Side chains at the interface of a minibinder and a DZANK-type protein

The starting design was an 85-residue minibinder, modelled against a DZANK-type domain-containing protein from Eubacteriales. All structures and binding effects described here were inferred by computation, not observed in experiments.

Target sequence: MVQAKKTAAYRVIAGPGGKRVFRFYCDISGELCCVTKSIRADAEDEALEIAWETEGRWAFDRCPQCGRYVSSAMFNINAERCLDCAPWENEYPVFCHHCGIRLKDPDAFFCPACGARLLVGGTEEEEGRTE

Starting binder sequence: SRWKIEENGLTLELTEEGEIILRDEKGEVLFRVSKPATKESVEEMLNIIEANGAVQLMFIFRRLVKEVMGEEYEKFAEIFRRRLR

Predicted starting complex, target first:
């Protein structure tokens, strides 16, 4: 009960007149995912609730297994859980089942060496390598 | 109750009735996904958002559909797995 997270990790920047800006971060990578507009409220916890419910929560997926709030990059959309709880599956083939070569193109439907039709499925994200 | 997120001149909104509305910079509706959502309406919304280069809104749209559809989200999950991988 007391361990349940209500929001992603955050920092608050207080300004004049009871105004606050919130920054929300991915619970795994620390990526800054949301900076809210200025929010006027009497107390920080009231401001946090407004910030989270109106802006912050939509920048994250909540992992149902561990309860962390994570960015798109840290969420396995196939398993519907964060990458700590559910690393990407190896459903997309790493090797050709027919000739055994290592496959480099996860989008290929056919083996470039032997022409066998590949059994493609759940995937790892490629963008983490080239960018 | 009033969910608005902006990217590249587009605004994505979730209404209290569970409709997901995409608007342009002038506030005019470009497309909406009403209950009961169909696979065609979800695909068309993604097409429009993608055509405008609003990648964050594509991910947010998925989260809105998941919120609105609850357990029925499974009917649409394959679309998102294909489009957002």

The binder lay with its second helix along the target. From this helix, Phe59, Arg62, Arg63 and Lys66 faced a polar stretch that included the target's Asp61, Ser72 and Glu80. The binder's Leu64 and Glu67, with Trp3 from the first strand, gathered around the target's Trp58. On the binder's third helix, Arg81 and Leu84 reached a target loop bearing Ile77 and Asn78. Each mutation was made in the best design so far, called the incumbent, and judged against it.

The first design carried R85N at the binder's C-terminus, where the arginine had no lasting contact with the target. When R85N was introduced, the predicted complex was about as tight as before, and the starting design remained the incumbent. Asn85 lay against the target's Ile77, Asn78 and Trp88 and hydrogen-bonded to Asn78, but these added contacts brought no evident advantage.

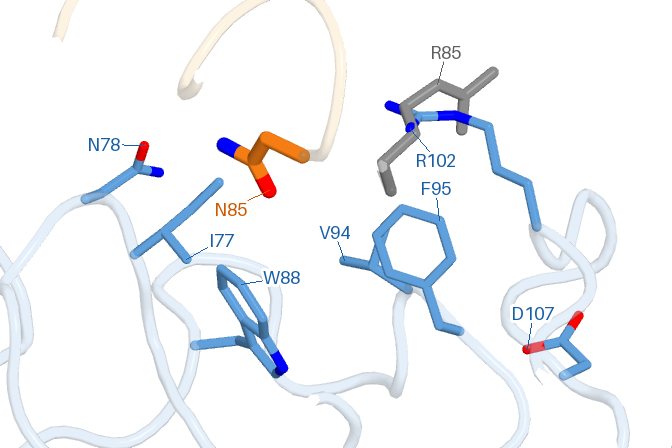
R85N, with the old side chain in gray, the new one in orange and target residues, including Ile77, Asn78 and Trp88, in blue. Only one of the repeated predictions is pictured each time, with dashes for its possible hydrogen bonds; the discussion ignores those that don't recur across predictions.

L84F enlarged a third-helix residue that rested on the target's Ile77. Once L84F was made, the computed interaction was essentially preserved, and the mutation was not kept. Phe84 touched the target's Phe95 as well as Ile77, and the binder's Arg81 gained a hydrogen bond to the backbone of that isoleucine. The wider reach apparently added little.

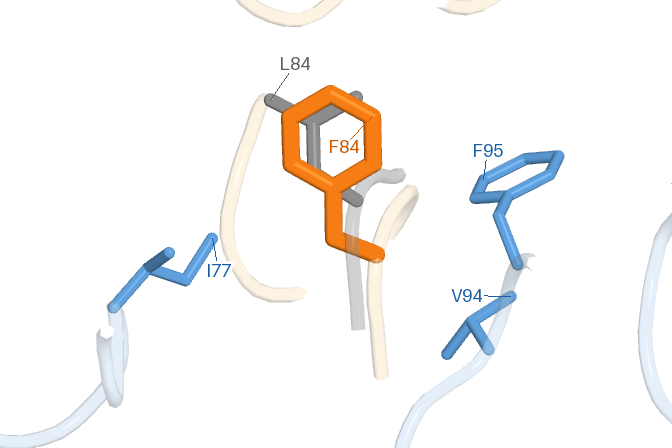
L84F beside the target's Ile77, Val94 and Phe95, with the old binder laid onto the new pose.

R63M replaced a second-helix arginine that lay against the target's Trp58, Phe60 and Asp61. It formed a salt bridge with Asp61 and hydrogen bonds to the target's Ser72 and the backbone of Trp58 and Phe60. The R63M variant was expected to bind far less tightly than the incumbent, and was discarded. It could not be placed reliably on the target, probably because methionine offers length without charge or hydrogen-bond donors.

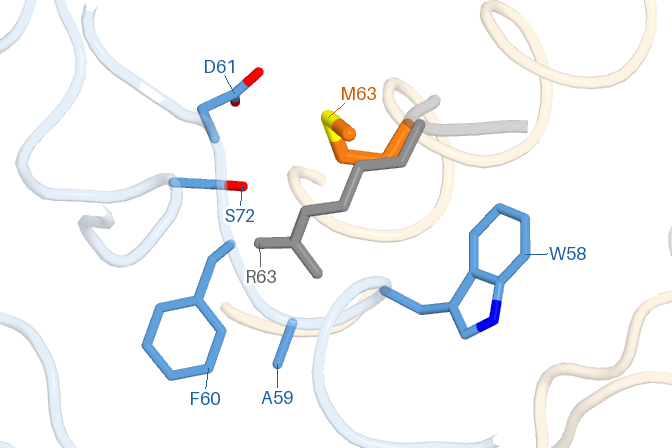
R63M among the target's Trp58, Ala59, Phe60, Asp61 and Ser72.

S34A altered a binder loop residue that made no regular contact with the target. The variant was predicted to keep roughly the affinity of the incumbent, which stayed in place. Ala34 likewise stood clear of the target, and a new contact between the binder's Ile60 and the target's Trp58 made no apparent difference.

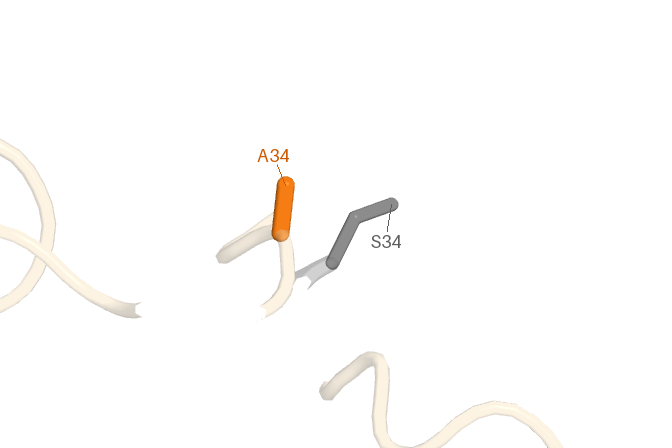
S34A, with no target residue near enough to be drawn.

R63L put leucine in place of the arginine that paired with the target's Asp61 and bonded to the nearby backbone. For the binder carrying R63L, the modelled association was strongly disfavored relative to the incumbent, and the design was set aside. No dependable binding arrangement emerged. Leucine suits a helix well, so the loss more likely came from the missing polar interactions.

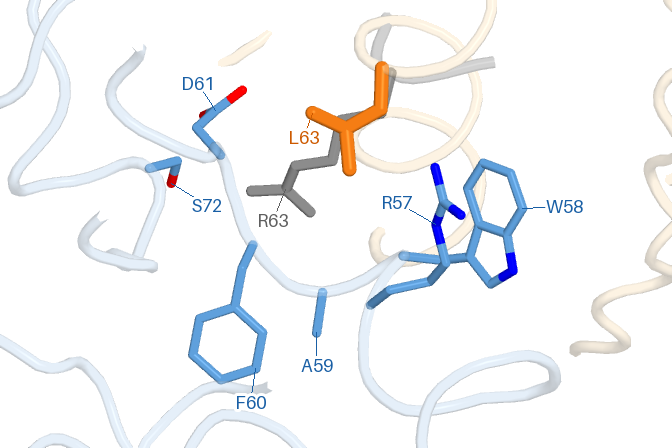
R63L with the target's Arg57 through Asp61 and Ser72.

E67R reversed the charge of a second-helix glutamate that formed a salt bridge with the target's Arg57 and leaned on Trp58. There was reason to expect that E67R made binding weaker, and the glutamate was retained. The variant's position on the target was uncertain, but exchanging an attractive pair for neighboring positive charges was a plausible cause.

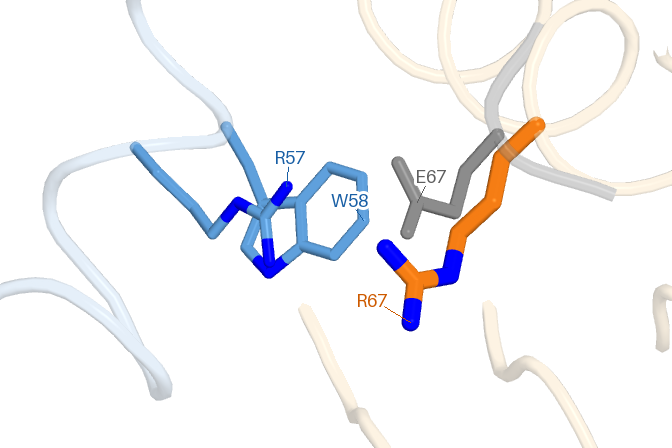
E67R beside the target's Arg57 and Trp58.

F80E put an acid in the third helix, where phenylalanine only grazed the target's Ile77. When F80E was introduced, the predicted complex was far weaker, so Phe80 stayed. The model gave no trustworthy placement, and so slight a contact did not explain so large a loss. The ring may have supported the binder's own hydrophobic packing, which a charged group would disturb.

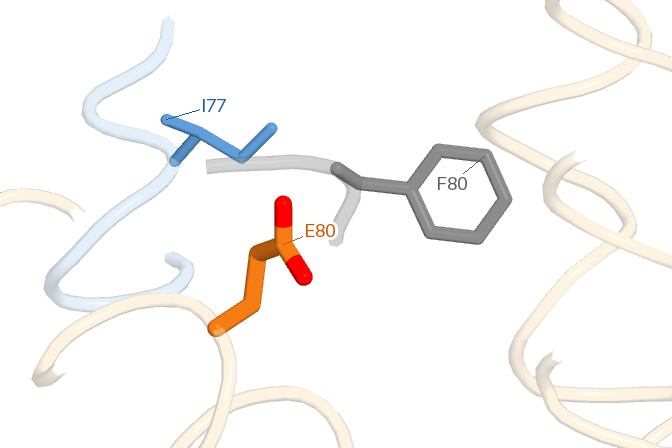
F80E near the target's Ile77, with the variant laid onto the earlier design's pose.

F59K exchanged a second-helix phenylalanine, which lay against the target's Ser72, for lysine. Once F59K was made, the computed interaction was strengthened, and this design became the incumbent. Lys59 still touched the serine. Meanwhile the target's Ile77 gained a backbone hydrogen bond from the binder's Arg81 and lost contact with the binder's Leu84. A polar side chain probably suited the neighborhood of a serine hydroxyl better than a hydrocarbon ring did.

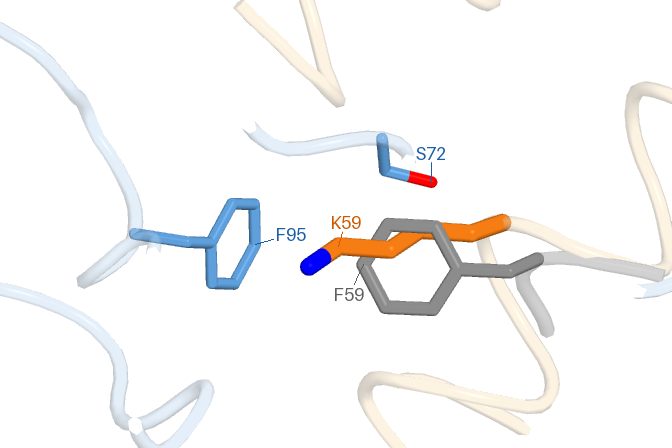
F59K with the target's Ser72 and Phe95.

K59H then placed histidine at the same site, where lysine had met the target's Ser72. The K59H variant was expected to bind more tightly than the incumbent, and replaced it. His59 kept the serine contact, while the binder's Arg81 gave up its new backbone hydrogen bond. Histidine may have combined the useful features of its predecessors, being flat like phenylalanine and polar like lysine.

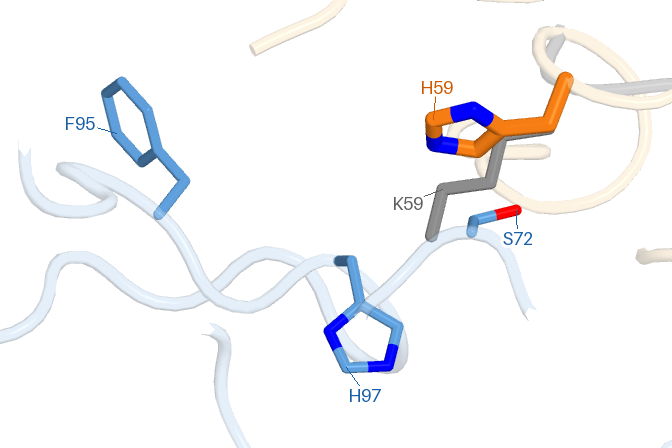
K59H with the target's Ser72, Phe95 and His97.

R81K shortened a third-helix side chain that rested on the target's Ile77 and Asn78, keeping its charge. The variant was predicted to lose affinity and was dropped. Lys81 retained only the asparagine contact. The binder's Ile60 also left the target's Trp58, and the binder's Arg62 lost its salt bridge to the target's Glu80. The broader arginine may have helped to seat the binder as a whole.

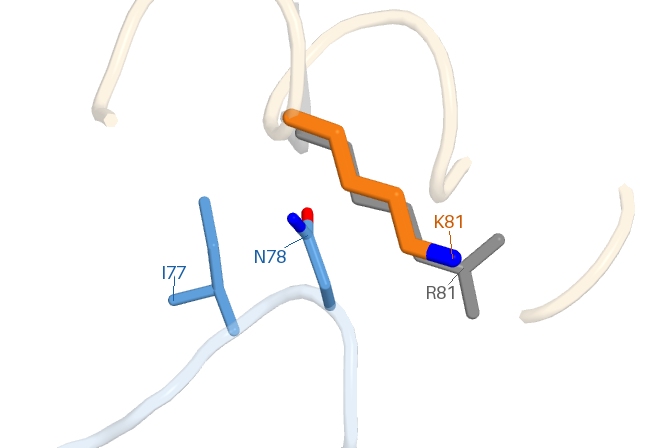
R81K beside the target's Ile77 and Asn78.

R63K made the same exchange at the arginine linking the target's Asp61, Ser72 and the backbone of Trp58 and Phe60. For the binder carrying R63K, the computed association was strongly disfavored, and the incumbent stood. Lys63 hydrogen-bonded to the target backbone at Trp58 and Ala59, and the binder's Val55 met the target's Phe95, but the salt bridge and the serine bond were gone. Positive charge alone seemed insufficient: arginine's flat guanidinium group can donate hydrogen bonds across a wider span than lysine's amine.

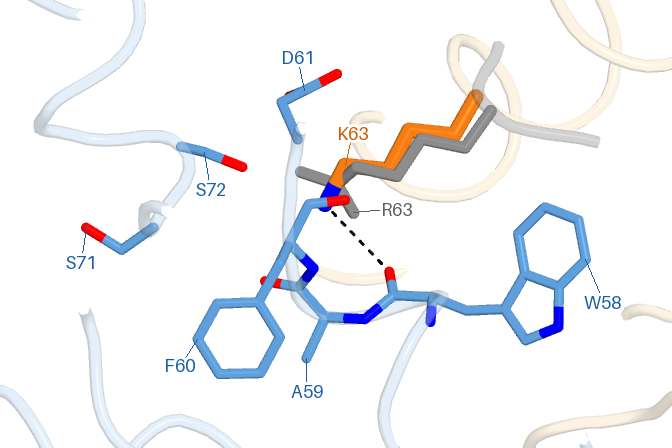
R63K among the target's Trp58 through Asp61, Ser71 and Ser72.

R62Q neutralized a second-helix arginine that formed salt bridges with the target's Asp61 and Glu80 and lay against Phe75 and Ile77. There was reason to expect that R62Q made binding much weaker, and it was rejected. The variant found no well-defined position on the target. Glutamine, shorter and uncharged, presumably could not engage both acids.

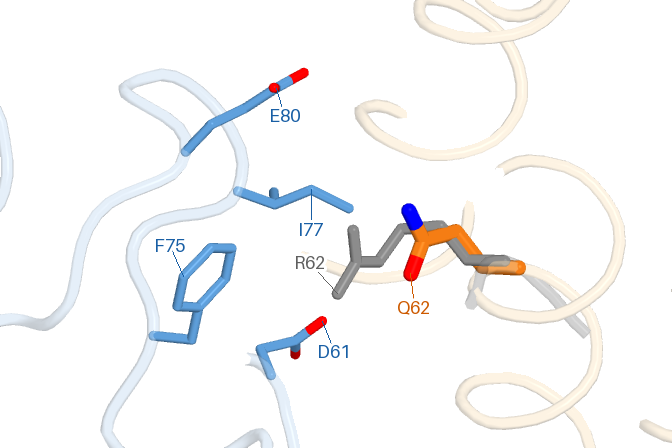
R62Q with the target's Asp61, Phe75, Ile77 and Glu80.

W3M replaced the first-strand tryptophan, which in this incumbent lay against the target's Glu55. When W3M was introduced, the predicted complex was far tighter, and the design, now carrying Met3 and His59, became the incumbent. Met3 settled on the target's Trp58, and the binder's Arg85 gained a hydrogen bond to the target backbone at Tyr92. A slim, flexible side chain probably fitted the target's indole ring better than a bulky one, and may have let the distant C-terminus settle too.

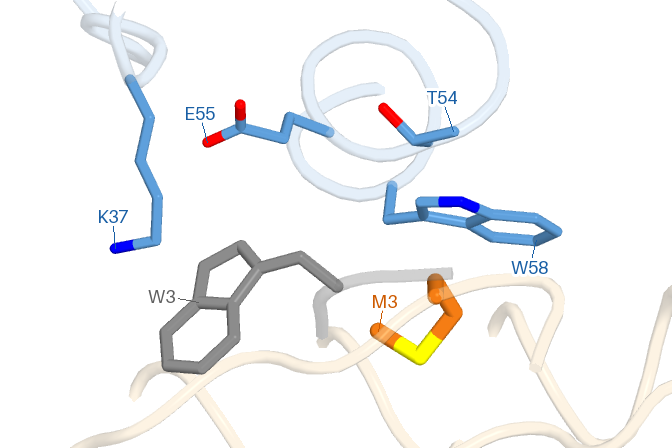
W3M with the target's Lys37, Thr54, Glu55 and Trp58.

R82Q removed a charge from the third helix, at a residue that only brushed the target's Phe95. Once R82Q was made, the modelled interaction remained about as it was, and the incumbent was kept. Gln82 was just as peripheral. A new hydrogen bond from the binder's Gln56 to the target backbone at His97 brought no clear benefit.

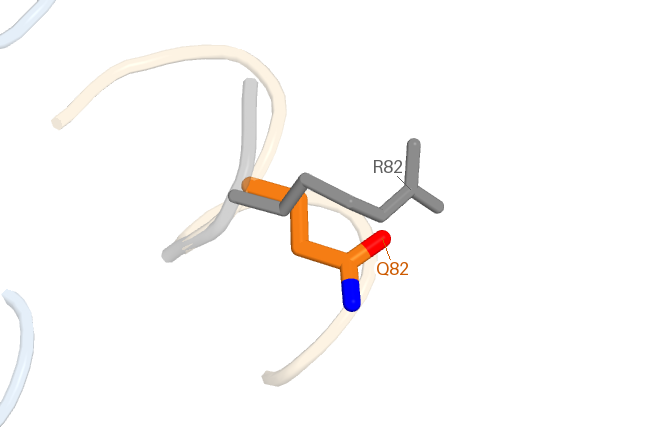
R82Q, with no target residue within drawing distance.

I5N introduced a polar group into the first strand, where isoleucine lightly touched the target's Glu55 and Trp58. The I5N variant was expected to bind less tightly than the incumbent and was not adopted. Asn5 had no persistent target contact. The binder's Leu84 lost the contact it had regained with the target's Ile77, and the binder's Arg85 lost hydrogen bonds to the target backbone at Tyr92 and Val94. Isoleucine favors strands, so its role may have been to hold the binder in shape.

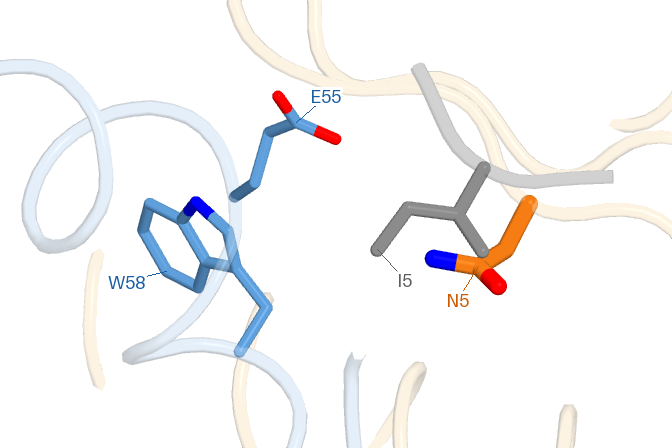
I5N near the target's Glu55 and Trp58.

L14P placed proline in the second strand, at a leucine that rested on the target's Trp58. The variant was predicted to lose much affinity, and the leucine stayed. Pro14 no longer held that contact, and the backbone bond between the binder's Arg85 and the target's Val94 disappeared. A close approach of like charges, the binder's Arg2 and the target's Arg57, was relieved, but this did not compensate. Proline lacks a backbone amide hydrogen and probably distorted the strand as well.

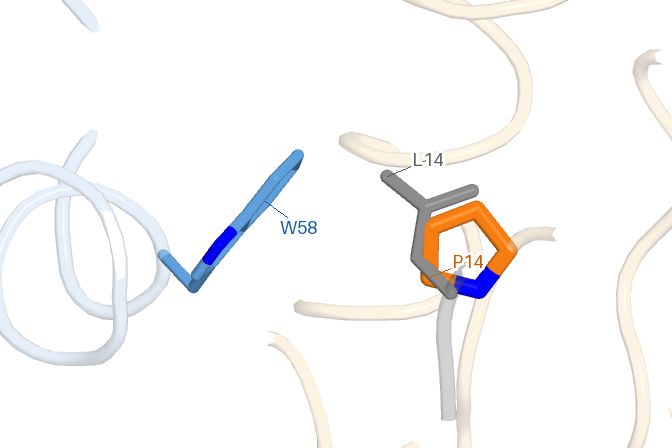
L14P beside the target's Trp58.

R63N substituted a short amide for the arginine that engaged the target's Asp61, Ser72 and the backbone of Trp58 and Phe60. For the binder carrying R63N, the predicted association was heavily disfavored, and the incumbent was unchanged. Asn63 kept the backbone hydrogen bonds but lost the aspartate and serine. The binder shifted, and its Arg85 let go of the target's Tyr92 and Val94. Hydrogen bonding without arginine's reach and charge appeared inadequate.

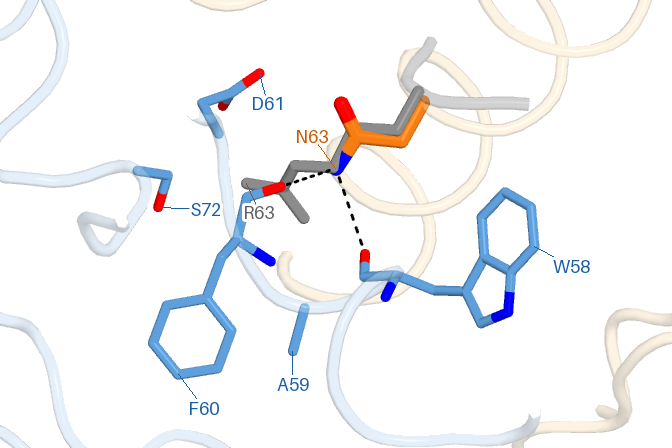
R63N among the target's Trp58, Ala59, Phe60, Asp61 and Ser72.

M3L exchanged the first-strand methionine lying on the target's Trp58 for a branched hydrophobic residue. There was reason to expect that M3L made binding weaker, so methionine was retained. Leu3 still touched the tryptophan, but the hydrogen bond from the binder's Arg85 to the target's Tyr92, which had arrived with W3M, was lost. This suggested that shape and flexibility mattered here as well as hydrophobicity.

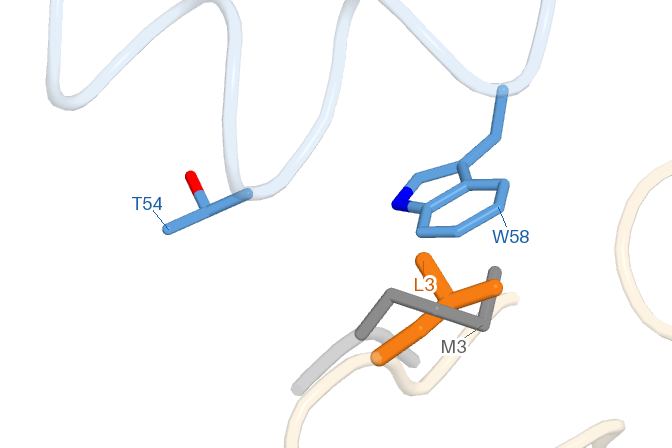
M3L with the target's Thr54 and Trp58.

The best design overall differed from the start by W3M and F59H, the latter reached by way of lysine. It was predicted to bind far better than the starting design, and its interface was modelled with confidence.

Final binder sequence: SRMKIEENGLTLELTEEGEIILRDEKGEVLFRVSKPATKESVEEMLNIIEANGAVQLMHIFRRLVKEVMGEEYEKFAEIFRRRLR

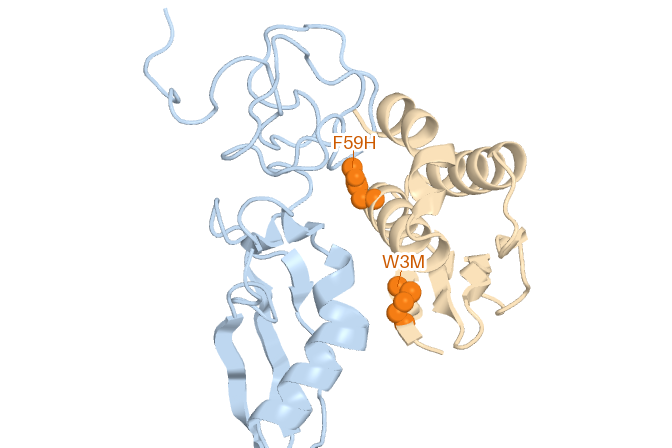
The whole final complex, with the target in pale blue, the binder in pale orange and the side chains that differ from the start as orange spheres.

Against this target, the predictions favored a binder anchored by Arg62 and Arg63. The former bridged the target's Asp61 and Glu80, while the latter joined the target's Asp61, Ser72 and backbone in a way that methionine, leucine, lysine and asparagine did not reproduce. Around the target's Trp58, they favored hydrophobic side chains: the binder's Leu14, Ile60 and Leu64 all lay there, and position 3 did best with flexible methionine. Binder position 59 preferred a polar residue, especially histidine, which hydrogen-bonded to the target's Ser72 in the final model. The binder also fared better keeping Glu67 opposite the target's Arg57, and Arg81 beside the target's Asn78.

The predictions disfavored replacing either anchoring arginine, setting a positive charge at binder position 67, and putting polar residues or proline in place of the binder's Ile5, Leu14 or Phe80, which probably supported its fold. The changes tried at binder positions 34, 82, 84 and 85 were tolerated, but added contacts at the edge of the interface did not by themselves improve predicted binding.